Client: The target is an HPF/RaiA family ribosome-associated protein from Neiella.

Target sequence: MLIVLQSAGAPLTPSLEDYIRRRINFSLARFSNEVRKIKVRVSDTAGAGGSYVKRCLIKVSLKNNADVTIEDVQDKAVLAVDRAAHRAKKTLLRRLTQRRRKNRFQGSRFSHSAA

Starting antibody Fv: VH: EVQLVESGGGLIQPGGSLRLSCAASGLNFDDSIMSWVRQAPGKGLEWVSVIFSNGITSYADSVKGRFTISRDNSKNTLYLQMNSLRAEDTAVYYCARRESSRFSWGQGTLVTVSS VL: DIQMTQSPSSLSASVGDRVTITCQASQDIDDYLNWYQQKPGKAPKLLIYDATNLETGVPSRFSGSGSGTDFTFTISSLQPEDIATYYCQQFVDIPYTFGQGTRLEIK

Predicted complex (target, then binder):
Amino acid sequence: MLIVLQSAGAPLTPSLEDYIRRRINFSLARFSNEVRKIKVRVSDTAGAGGSYVKRCLIKVSLKNNADVTIEDVQDKAVLAVDRAAHRAKKTLLRRLTQRRRKNRFQGSRFSHSAA
Amino acid sequence: EVQLVESGGGLIQPGGSLRLSCAASGLNFDDSIMSWVRQAPGKGLEWVSVIFSNGITSYADSVKGRFTISRDNSKNTLYLQMNSLRAEDTAVYYCARRESSRFSWGQGTLVTVSS
Amino acid sequence: DIQMTQSPSSLSASVGDRVTITCQASQDIDDYLNWYQQKPGKAPKLLIYDATNLETGVPSRFSGSGSGTDFTFTISSLQPEDIATYYCQQFVDIPYTFGQGTRLEIK
């Protein structure tokens, strides 16, 4: 499963890069047959009141489905990565379940229509 | 089908306050990243504010300290509290919802600030 | 803040013409760029997402290309209903910023 890491501004530290790869594999490796590439971008962004937050942007490119893009913001990079990876997993589960339901429903509709 | 319906626009004097609402349906509001975007008459689009699913917010510098974005997930409703209104705040205000890389838009509500 | 610069600001073309609009980002935005069409009195309508992907229900004469900082939006054969203002928007970072718009008219 190809994982591409990016940062805006300062480079990712080696420890954060390793954490991101482990967290992405933990959350998303079950979908490896459906995934072509995963891009993860970590950046700083301005929050309310002049504070700054960490932003994690994940794009999952799928072989036979539209790409999934997830964004999360937190006060710490590790937490933003954790939350974005979790949401990506939930979104991929829904996407694959909807595809399976769609195929089954279409088959059932054709059977009734043949009457 | 995603539907976003803005309300609360109107005519107000400078220095006044106004609260905009955006009622959302046909979507998972709890997971949505919600924004306000405005367009002054005859002008381009200007991002005003965003609120993430965890309640973290960000504002354009032109409205920071005067506008407050908020959400009520139990009502699927986004709010914009606008205080200390100025003539340059006159615009159509759009509610925008982000899912993945795609943005859905409401039809807008007009705010006019003049004497 | 990431600035988005559209060119041209306005454009006049004939039905059937190929129309090209460009958008330049002040820094690398990868492919996190959308194109919108806005008709007078209406909300913006998403046409192209992630620089190159056609939104559902959008005619195939519309297309997008590019990544990084330089992006192109194309109408392969202009139709009368394509009279509108077109905007690019980056969403790689907050604030999500827009180009200033390109007003398209029919000669």

Consultant: Every structure and binding outcome here is a computed prediction, not a measurement.

Client: Numbering each chain sequentially, what would you anticipate from light tyrosine 32 to asparagine with light tyrosine 49 to arginine?

Consultant: A predicted decline, so the starting design remains the incumbent. Light Tyr32 packs against target Leu57 and Lys59, whereas asparagine offers only a hydrogen bond to Lys59. Framework position 49 just grazes target Ala66 either way, so the lost ring is the likelier cause.

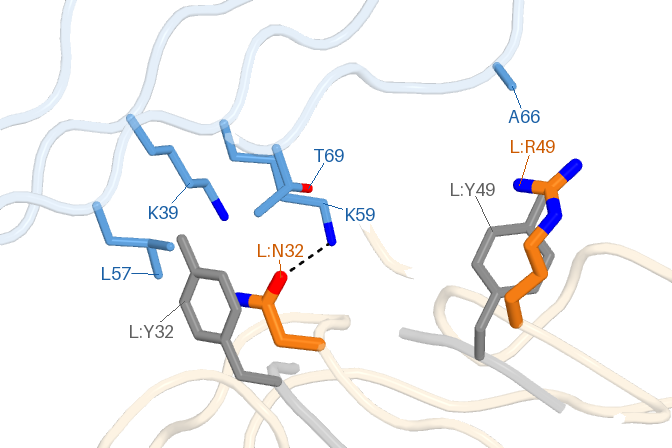
Light tyrosine 32 to asparagine and tyrosine 49 to arginine near target Leu57, Lys59 and Ala66, with old side chains gray, new ones orange and target residues blue. In every panel, a dashed line is a polar contact in that particular model; the discussion ignores those that don't recur across predictions.

Client: Is heavy asparagine 54 to aspartate with heavy serine 58 to asparagine better or worse than the incumbent?

Consultant: Far worse, with no reliable placement predicted. In the incumbent, these CDR-H2 residues hydrogen-bond to the target backbone at Val73 and Ala46, respectively. Aspartate cannot donate a hydrogen bond as asparagine can, which may contribute.

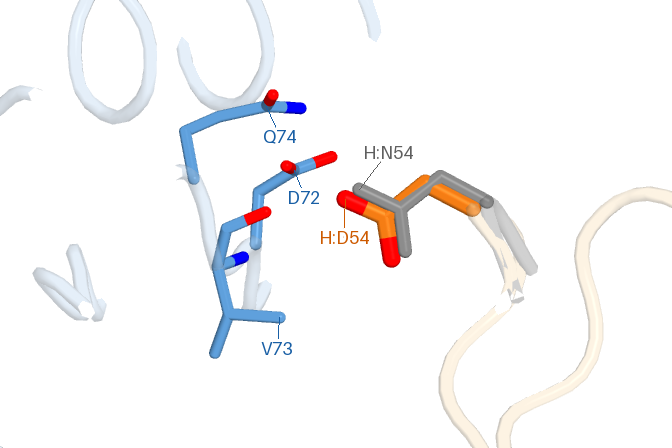
Heavy asparagine 54 to aspartate, overlaid on the earlier pose beside target Asp72, Val73 and Gln74.

Client: What's the verdict on heavy aspartate 31 to glutamate with heavy threonine 57 to valine?

Consultant: Neutral: predicted binding is about unchanged, and the incumbent stays. Heavy position 31 gives up its backbone hydrogen bond to target Arg87, while heavy position 57 trades a backbone bond with target Ala48 for packing. Light Ile94 gains contact with target Arg55, perhaps compensating.

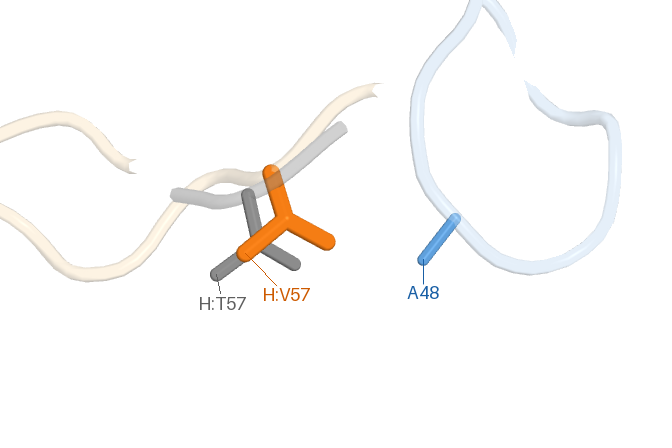
Heavy threonine 57 to valine beside target Ala48.

Client: How do heavy isoleucine 56 to phenylalanine and heavy serine 100 to phenylalanine affect the bound state?

Consultant: It is predicted to be severely destabilised, with no dependable pose. Heavy Ile56 normally nestles against target Val53, Val73 and Gln74, and heavy Ser100 hydrogen-bonds to the backbone of target Thr69. Either ring might be too bulky.

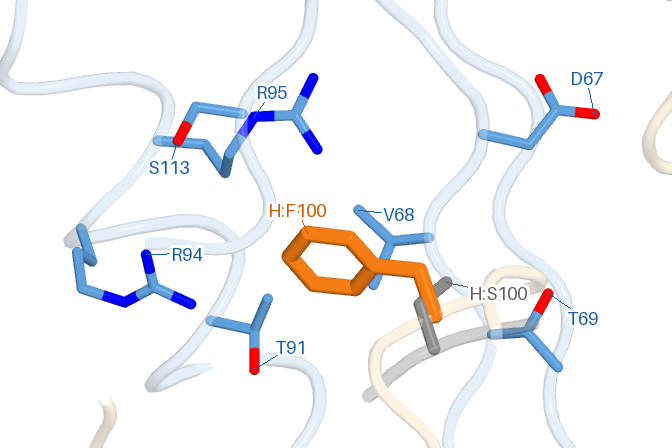
Heavy serine 100 to phenylalanine near target Thr69, Arg94 and Arg95.

Client: Could heavy tyrosine 59 to leucine with light phenylalanine 91 to leucine boost affinity?

Consultant: Yes, predicted binding improves, making this the incumbent. Heavy Leu59 still packs on target Ala48, while light Leu91 only brushes target Arg55 and Leu57, without the earlier backbone bond to Arg55. The contacts don't explain the gain.

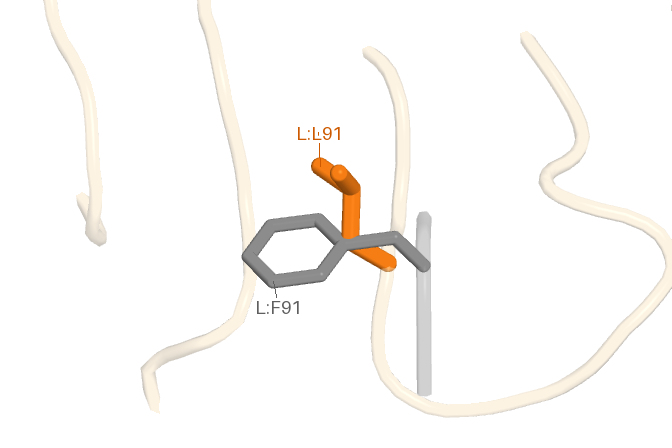
Light phenylalanine 91 to leucine, with no target residue near enough to draw.

Client: What would you expect from heavy leucine 59 to tyrosine, heavy arginine 98 to leucine and heavy serine 100 to aspartate?

Consultant: A predicted improvement, and all three carry forward. In CDR-H3, Asp100 keeps the bond to target Thr69's backbone and adds a salt bridge to target Arg95. Heavy Leu98 gives up a salt bridge with target Glu71 but removes a positive charge near target Arg55. The restored heavy Tyr59 grazes target Ala48, and heavy Glu99 gains a bridge to target Arg94. Better charge matching is plausible, though no replacement earns the credit alone.

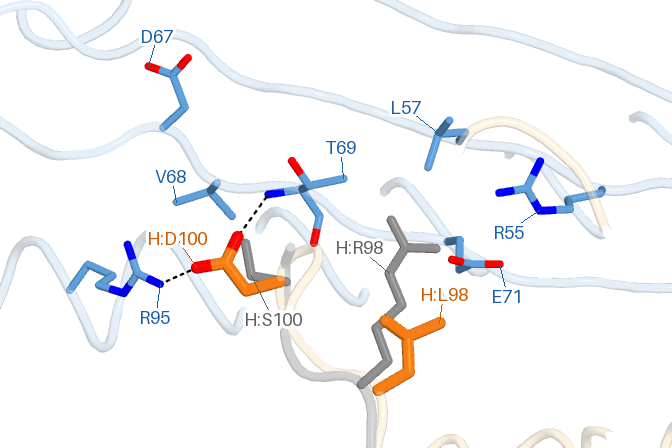
Heavy serine 100 to aspartate and arginine 98 to leucine near target Arg55, Thr69, Glu71 and Arg95.

Client: Tell me whether heavy phenylalanine 52 to glutamine with heavy leucine 98 to tyrosine binds better or worse.

Consultant: Far worse, by prediction. Heavy Phe52 lies against target Glu71 and Val73. Glutamine keeps the Val73 contact and hydrogen-bonds to Glu71, on which heavy Tyr98 also packs. These additions apparently cannot replace the Phe52 ring, although the tyrosine could itself be costly.

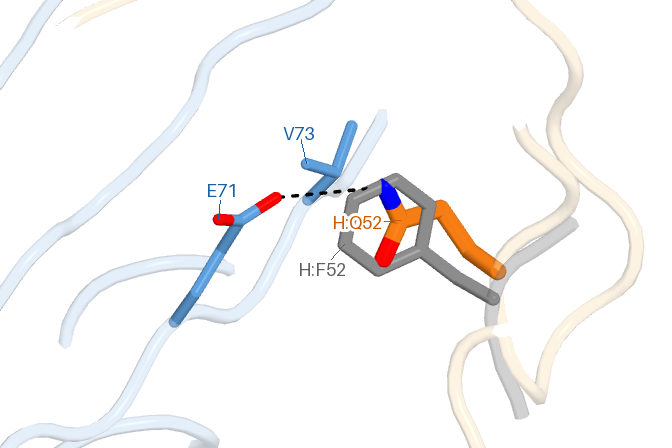
Heavy phenylalanine 52 to glutamine beside target Glu71 and Val73.

Client: Your verdict on light tyrosine 32 to glutamine, light leucine 91 to aspartate and light tyrosine 96 to asparagine?

Consultant: Strongly unfavourable in the prediction, which finds no trustworthy pose. In the incumbent, light Tyr32 covers target Leu57 and Lys59, light Leu91's backbone bonds to target Arg55, and light Tyr96 hydrogen-bonds to target Glu71. Three smaller polar residues may strip away too much packing surface.

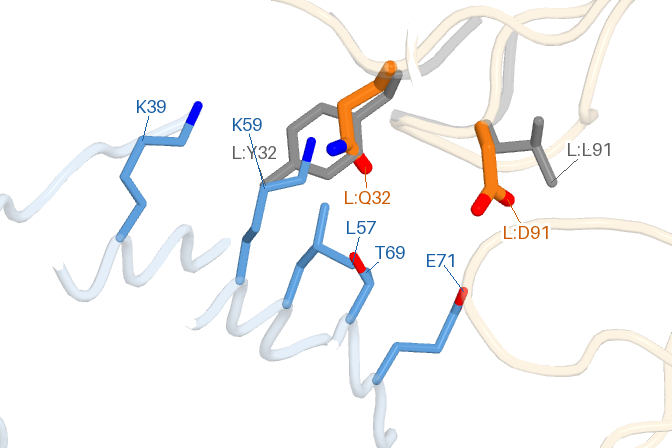
Light tyrosine 32 to glutamine and leucine 91 to aspartate, overlaid on the earlier pose near target Leu57, Lys59 and Glu71.

Client: How would you characterise the bound state after heavy isoleucine 33 to valine and heavy isoleucine 56 to valine?

Consultant: Destabilised, according to the prediction. Each replacement removes one carbon: heavy Val33 scarcely reaches target Glu71, and heavy Val56 keeps target Val53 and Val73 but loses Gln74. Isoleucine's extra reach seems useful at one or both sites.

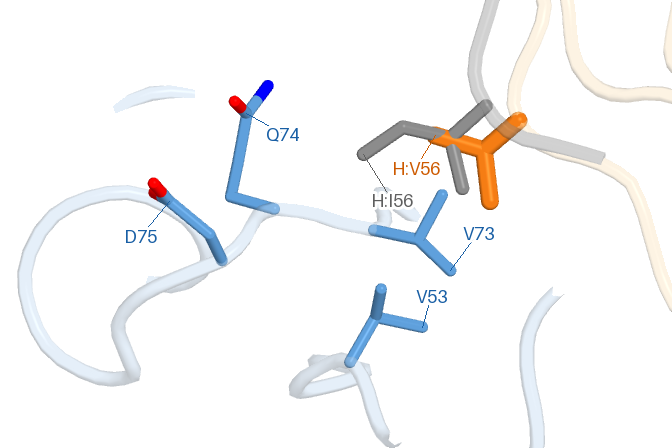
Heavy isoleucine 56 to valine near target Val53, Val73 and Gln74.

Client: Could heavy tyrosine 59 to phenylalanine, light aspartate 50 to glutamine and light tyrosine 96 to glutamine strengthen binding?

Consultant: No, predicted binding stays about level, and the incumbent stands. Light Gln50 exchanges a salt bridge with target Lys59 for packing there and a hydrogen bond to target Thr69. Light Gln96 loses the bond to target Glu71, while heavy Phe59 still grazes target Ala48. Gains and losses may cancel.

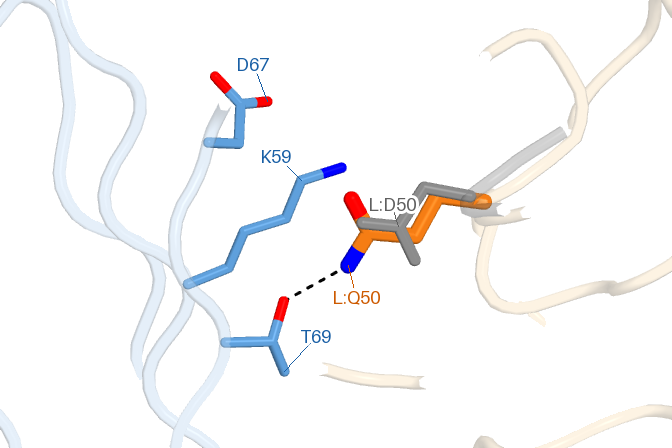
Light aspartate 50 to glutamine near target Lys59, Asp67 and Thr69.

Client: What do you anticipate from heavy phenylalanine 52 to leucine with heavy serine 101 to glutamine?

Consultant: A large predicted decline. Heavy position 101 packs on target Thr69 either way, but heavy Leu52 keeps only target Val73, losing Glu71. Nearby hydrogen bonds to the target backbone at Ala46 and Ala48 also disappear. Hydrophobicity alone seems insufficient at heavy position 52.

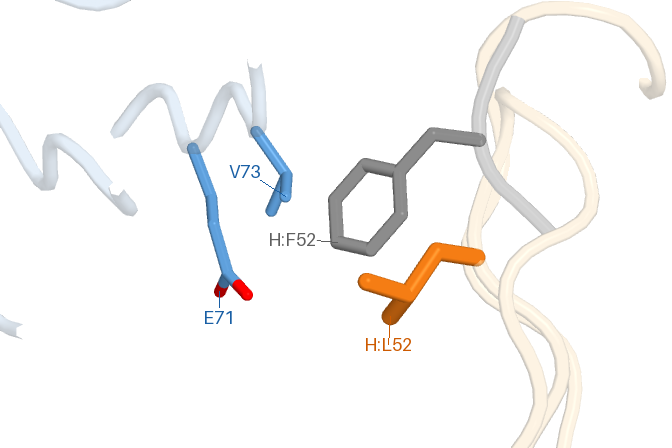
Heavy phenylalanine 52 to leucine beside target Glu71 and Val73.

Client: Does heavy serine 58 to aspartate with light tyrosine 32 to glycine leave binding better or worse?

Consultant: Much worse in the model. Heavy Asp58 rests on target Thr45 instead of bonding to Ala46's backbone. Light Gly32, having no side chain, loses target Leu57 and hardly meets Lys59. Either change could be costly.

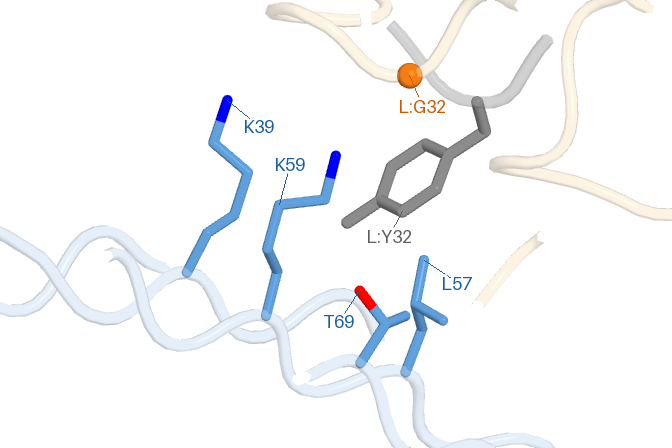
Light tyrosine 32 to glycine near target Leu57 and Lys59.

Client: What's the verdict on light tyrosine 32 to histidine with light isoleucine 94 to valine?

Consultant: Very unfavourable, with much weaker predicted binding. Histidine's smaller ring keeps target Leu57 but loses Lys59. Light Ile94 packs against target Thr45 and Arg55, whereas valine merely skims Thr45. Both replacements appear to thin the packing on the target's strands.

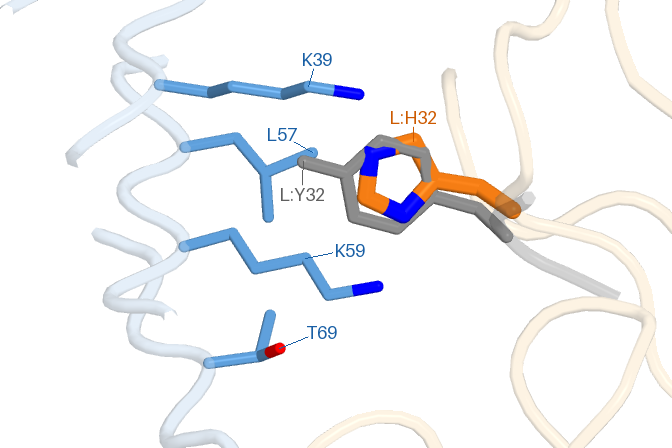
Light tyrosine 32 to histidine near target Leu57 and Lys59.

Client: What do heavy serine 58 to valine and heavy arginine 102 to lysine do to the bound state?

Consultant: They are predicted to stabilise it, giving a new incumbent. Heavy Val58 loses serine's bond to target Ala46 and only brushes it and Thr45, but heavy Tyr59 now packs on target Ala48. Heavy Arg102 sits near target Arg95, whereas lysine makes no lasting contact. Reduced repulsion may help, though the replacements' effects cannot be separated.

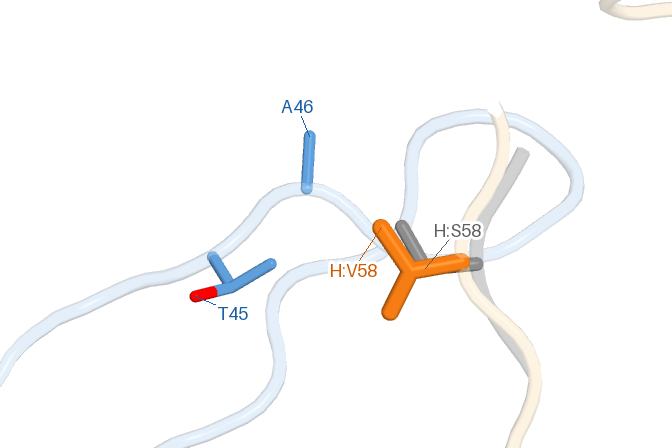
Heavy serine 58 to valine beside target Thr45 and Ala46.

Client: Could light tyrosine 32 to aspartate with light leucine 91 to arginine raise affinity?

Consultant: No, predicted binding weakens. Light Asp32 forms salt bridges with target Lys39 and Lys59, but the Leu57 packing goes and light Asp31 loses its own bridge to Lys39. Light Arg91 lacks the backbone bond to target Arg55, and the pose shifts. Complementary charge seems a poor substitute for the ring.

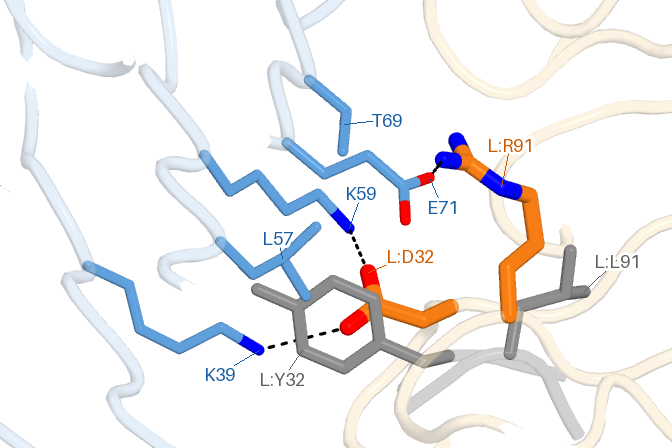
Light tyrosine 32 to aspartate and leucine 91 to arginine near target Lys39, Leu57 and Lys59.

Client: What would you expect from heavy valine 58 to tyrosine, light aspartate 31 to methionine and light tyrosine 32 to arginine?

Consultant: A steep predicted decline. Light Met31 forfeits salt bridges to target Lys39 and Lys59. Light Arg32 abandons tyrosine's packing and pairs with target Glu71, uncomfortably near target Arg55. Heavy Tyr58 bonds to target Ala46's backbone, but the pose moves, probably because the light chain loses its hold on the lysines.

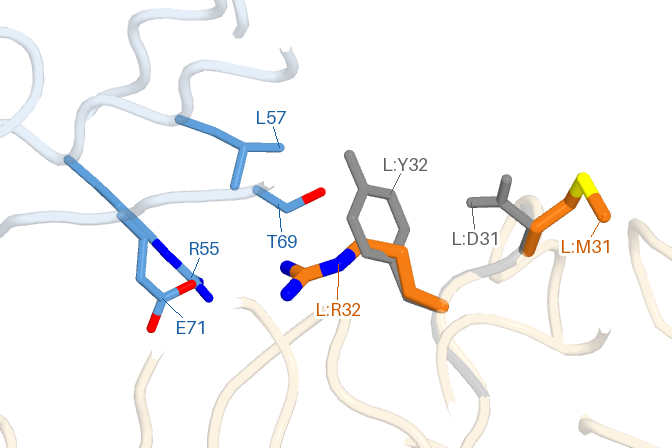
Light tyrosine 32 to arginine and aspartate 31 to methionine near target Arg55 and Glu71, with the old binder overlaid on the new pose.

Client: Is heavy threonine 57 to arginine with light isoleucine 94 to glutamate better or worse?

Consultant: Far worse, with no credible pose predicted. In the incumbent, heavy Thr57 pairs backbone to backbone with target Ala48, and light Ile94 packs against target Arg55. Glutamate might seem to suit arginine, but that site may need nonpolar contact. The heavy replacement could equally be responsible.

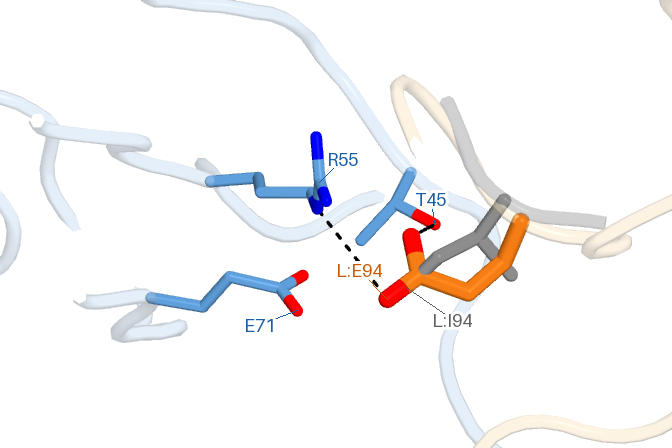
Light isoleucine 94 to glutamate near target Thr45, Arg55 and Glu71.

Client: And the verdict on light aspartate 30 to serine with light tyrosine 32 to serine?

Consultant: Strongly unfavourable for predicted binding. Light Asp30 bonds to target Gln6 and salt-bridges target Lys39, while serine keeps only a hydrogen bond to Lys39. Light Ser32 loses target Leu57 and scarcely reaches Lys59. CDR-L1 thus sheds both charge and packing, which probably explains the drop.

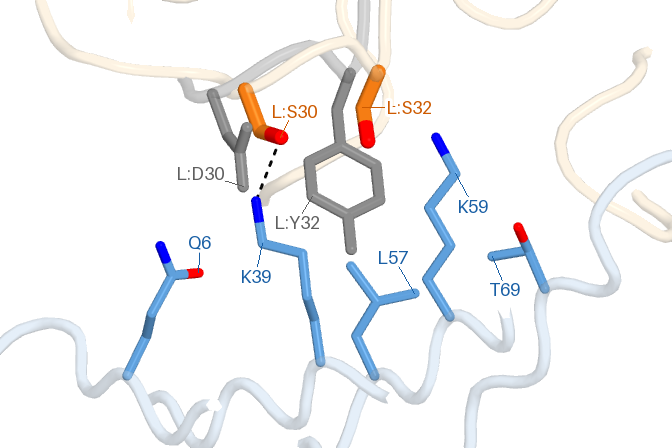
Light aspartate 30 to serine and tyrosine 32 to serine near target Gln6, Lys39, Leu57 and Lys59.

Client: Which design comes out best?

Consultant: The incumbent, with heavy Val58, Leu98, Asp100 and Lys102 and light Leu91. It is predicted to bind far better than the start, with a confidently modelled interface.

Final sequence: VH: EVQLVESGGGLIQPGGSLRLSCAASGLNFDDSIMSWVRQAPGKGLEWVSVIFSNGITVYADSVKGRFTISRDNSKNTLYLQMNSLRAEDTAVYYCARLEDSKFSWGQGTLVTVSS VL: DIQMTQSPSSLSASVGDRVTITCQASQDIDDYLNWYQQKPGKAPKLLIYDATNLETGVPSRFSGSGSGTDFTFTISSLQPEDIATYYCQQLVDIPYTFGQGTRLEIK

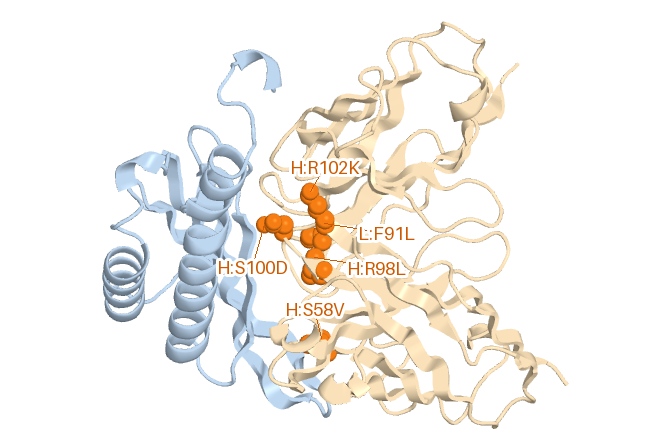
The final complex, with the target pale blue, the binder pale orange and side chains differing from the start as orange spheres.

Client: What does this target want from a binder?

Consultant: The predictions favor acidic residues facing its positive charges: light Asp30, Asp31 and Asp50 at target Lys39 and Lys59, light Asp93 at target Arg41 and Arg55, and heavy Glu99 and Asp100 at target Arg95. They also favor close packing on its strands: light Tyr32 on target Leu57 and Lys59, heavy Phe52 on target Glu71 and Val73, and isoleucines at heavy 33, heavy 56 and light 94. Hydrogen bonds from heavy Asn54 and Thr57 to the target backbone support that fit.

Every design replacing light Tyr32 or heavy Phe52 fares worse, though always alongside other replacements. Heavy position 59 and light positions 50 and 96 look more forgiving. The predictions argue against shrinking the packing residues, trading those two rings for polar contacts, or placing arginine near target Arg55 or Arg95.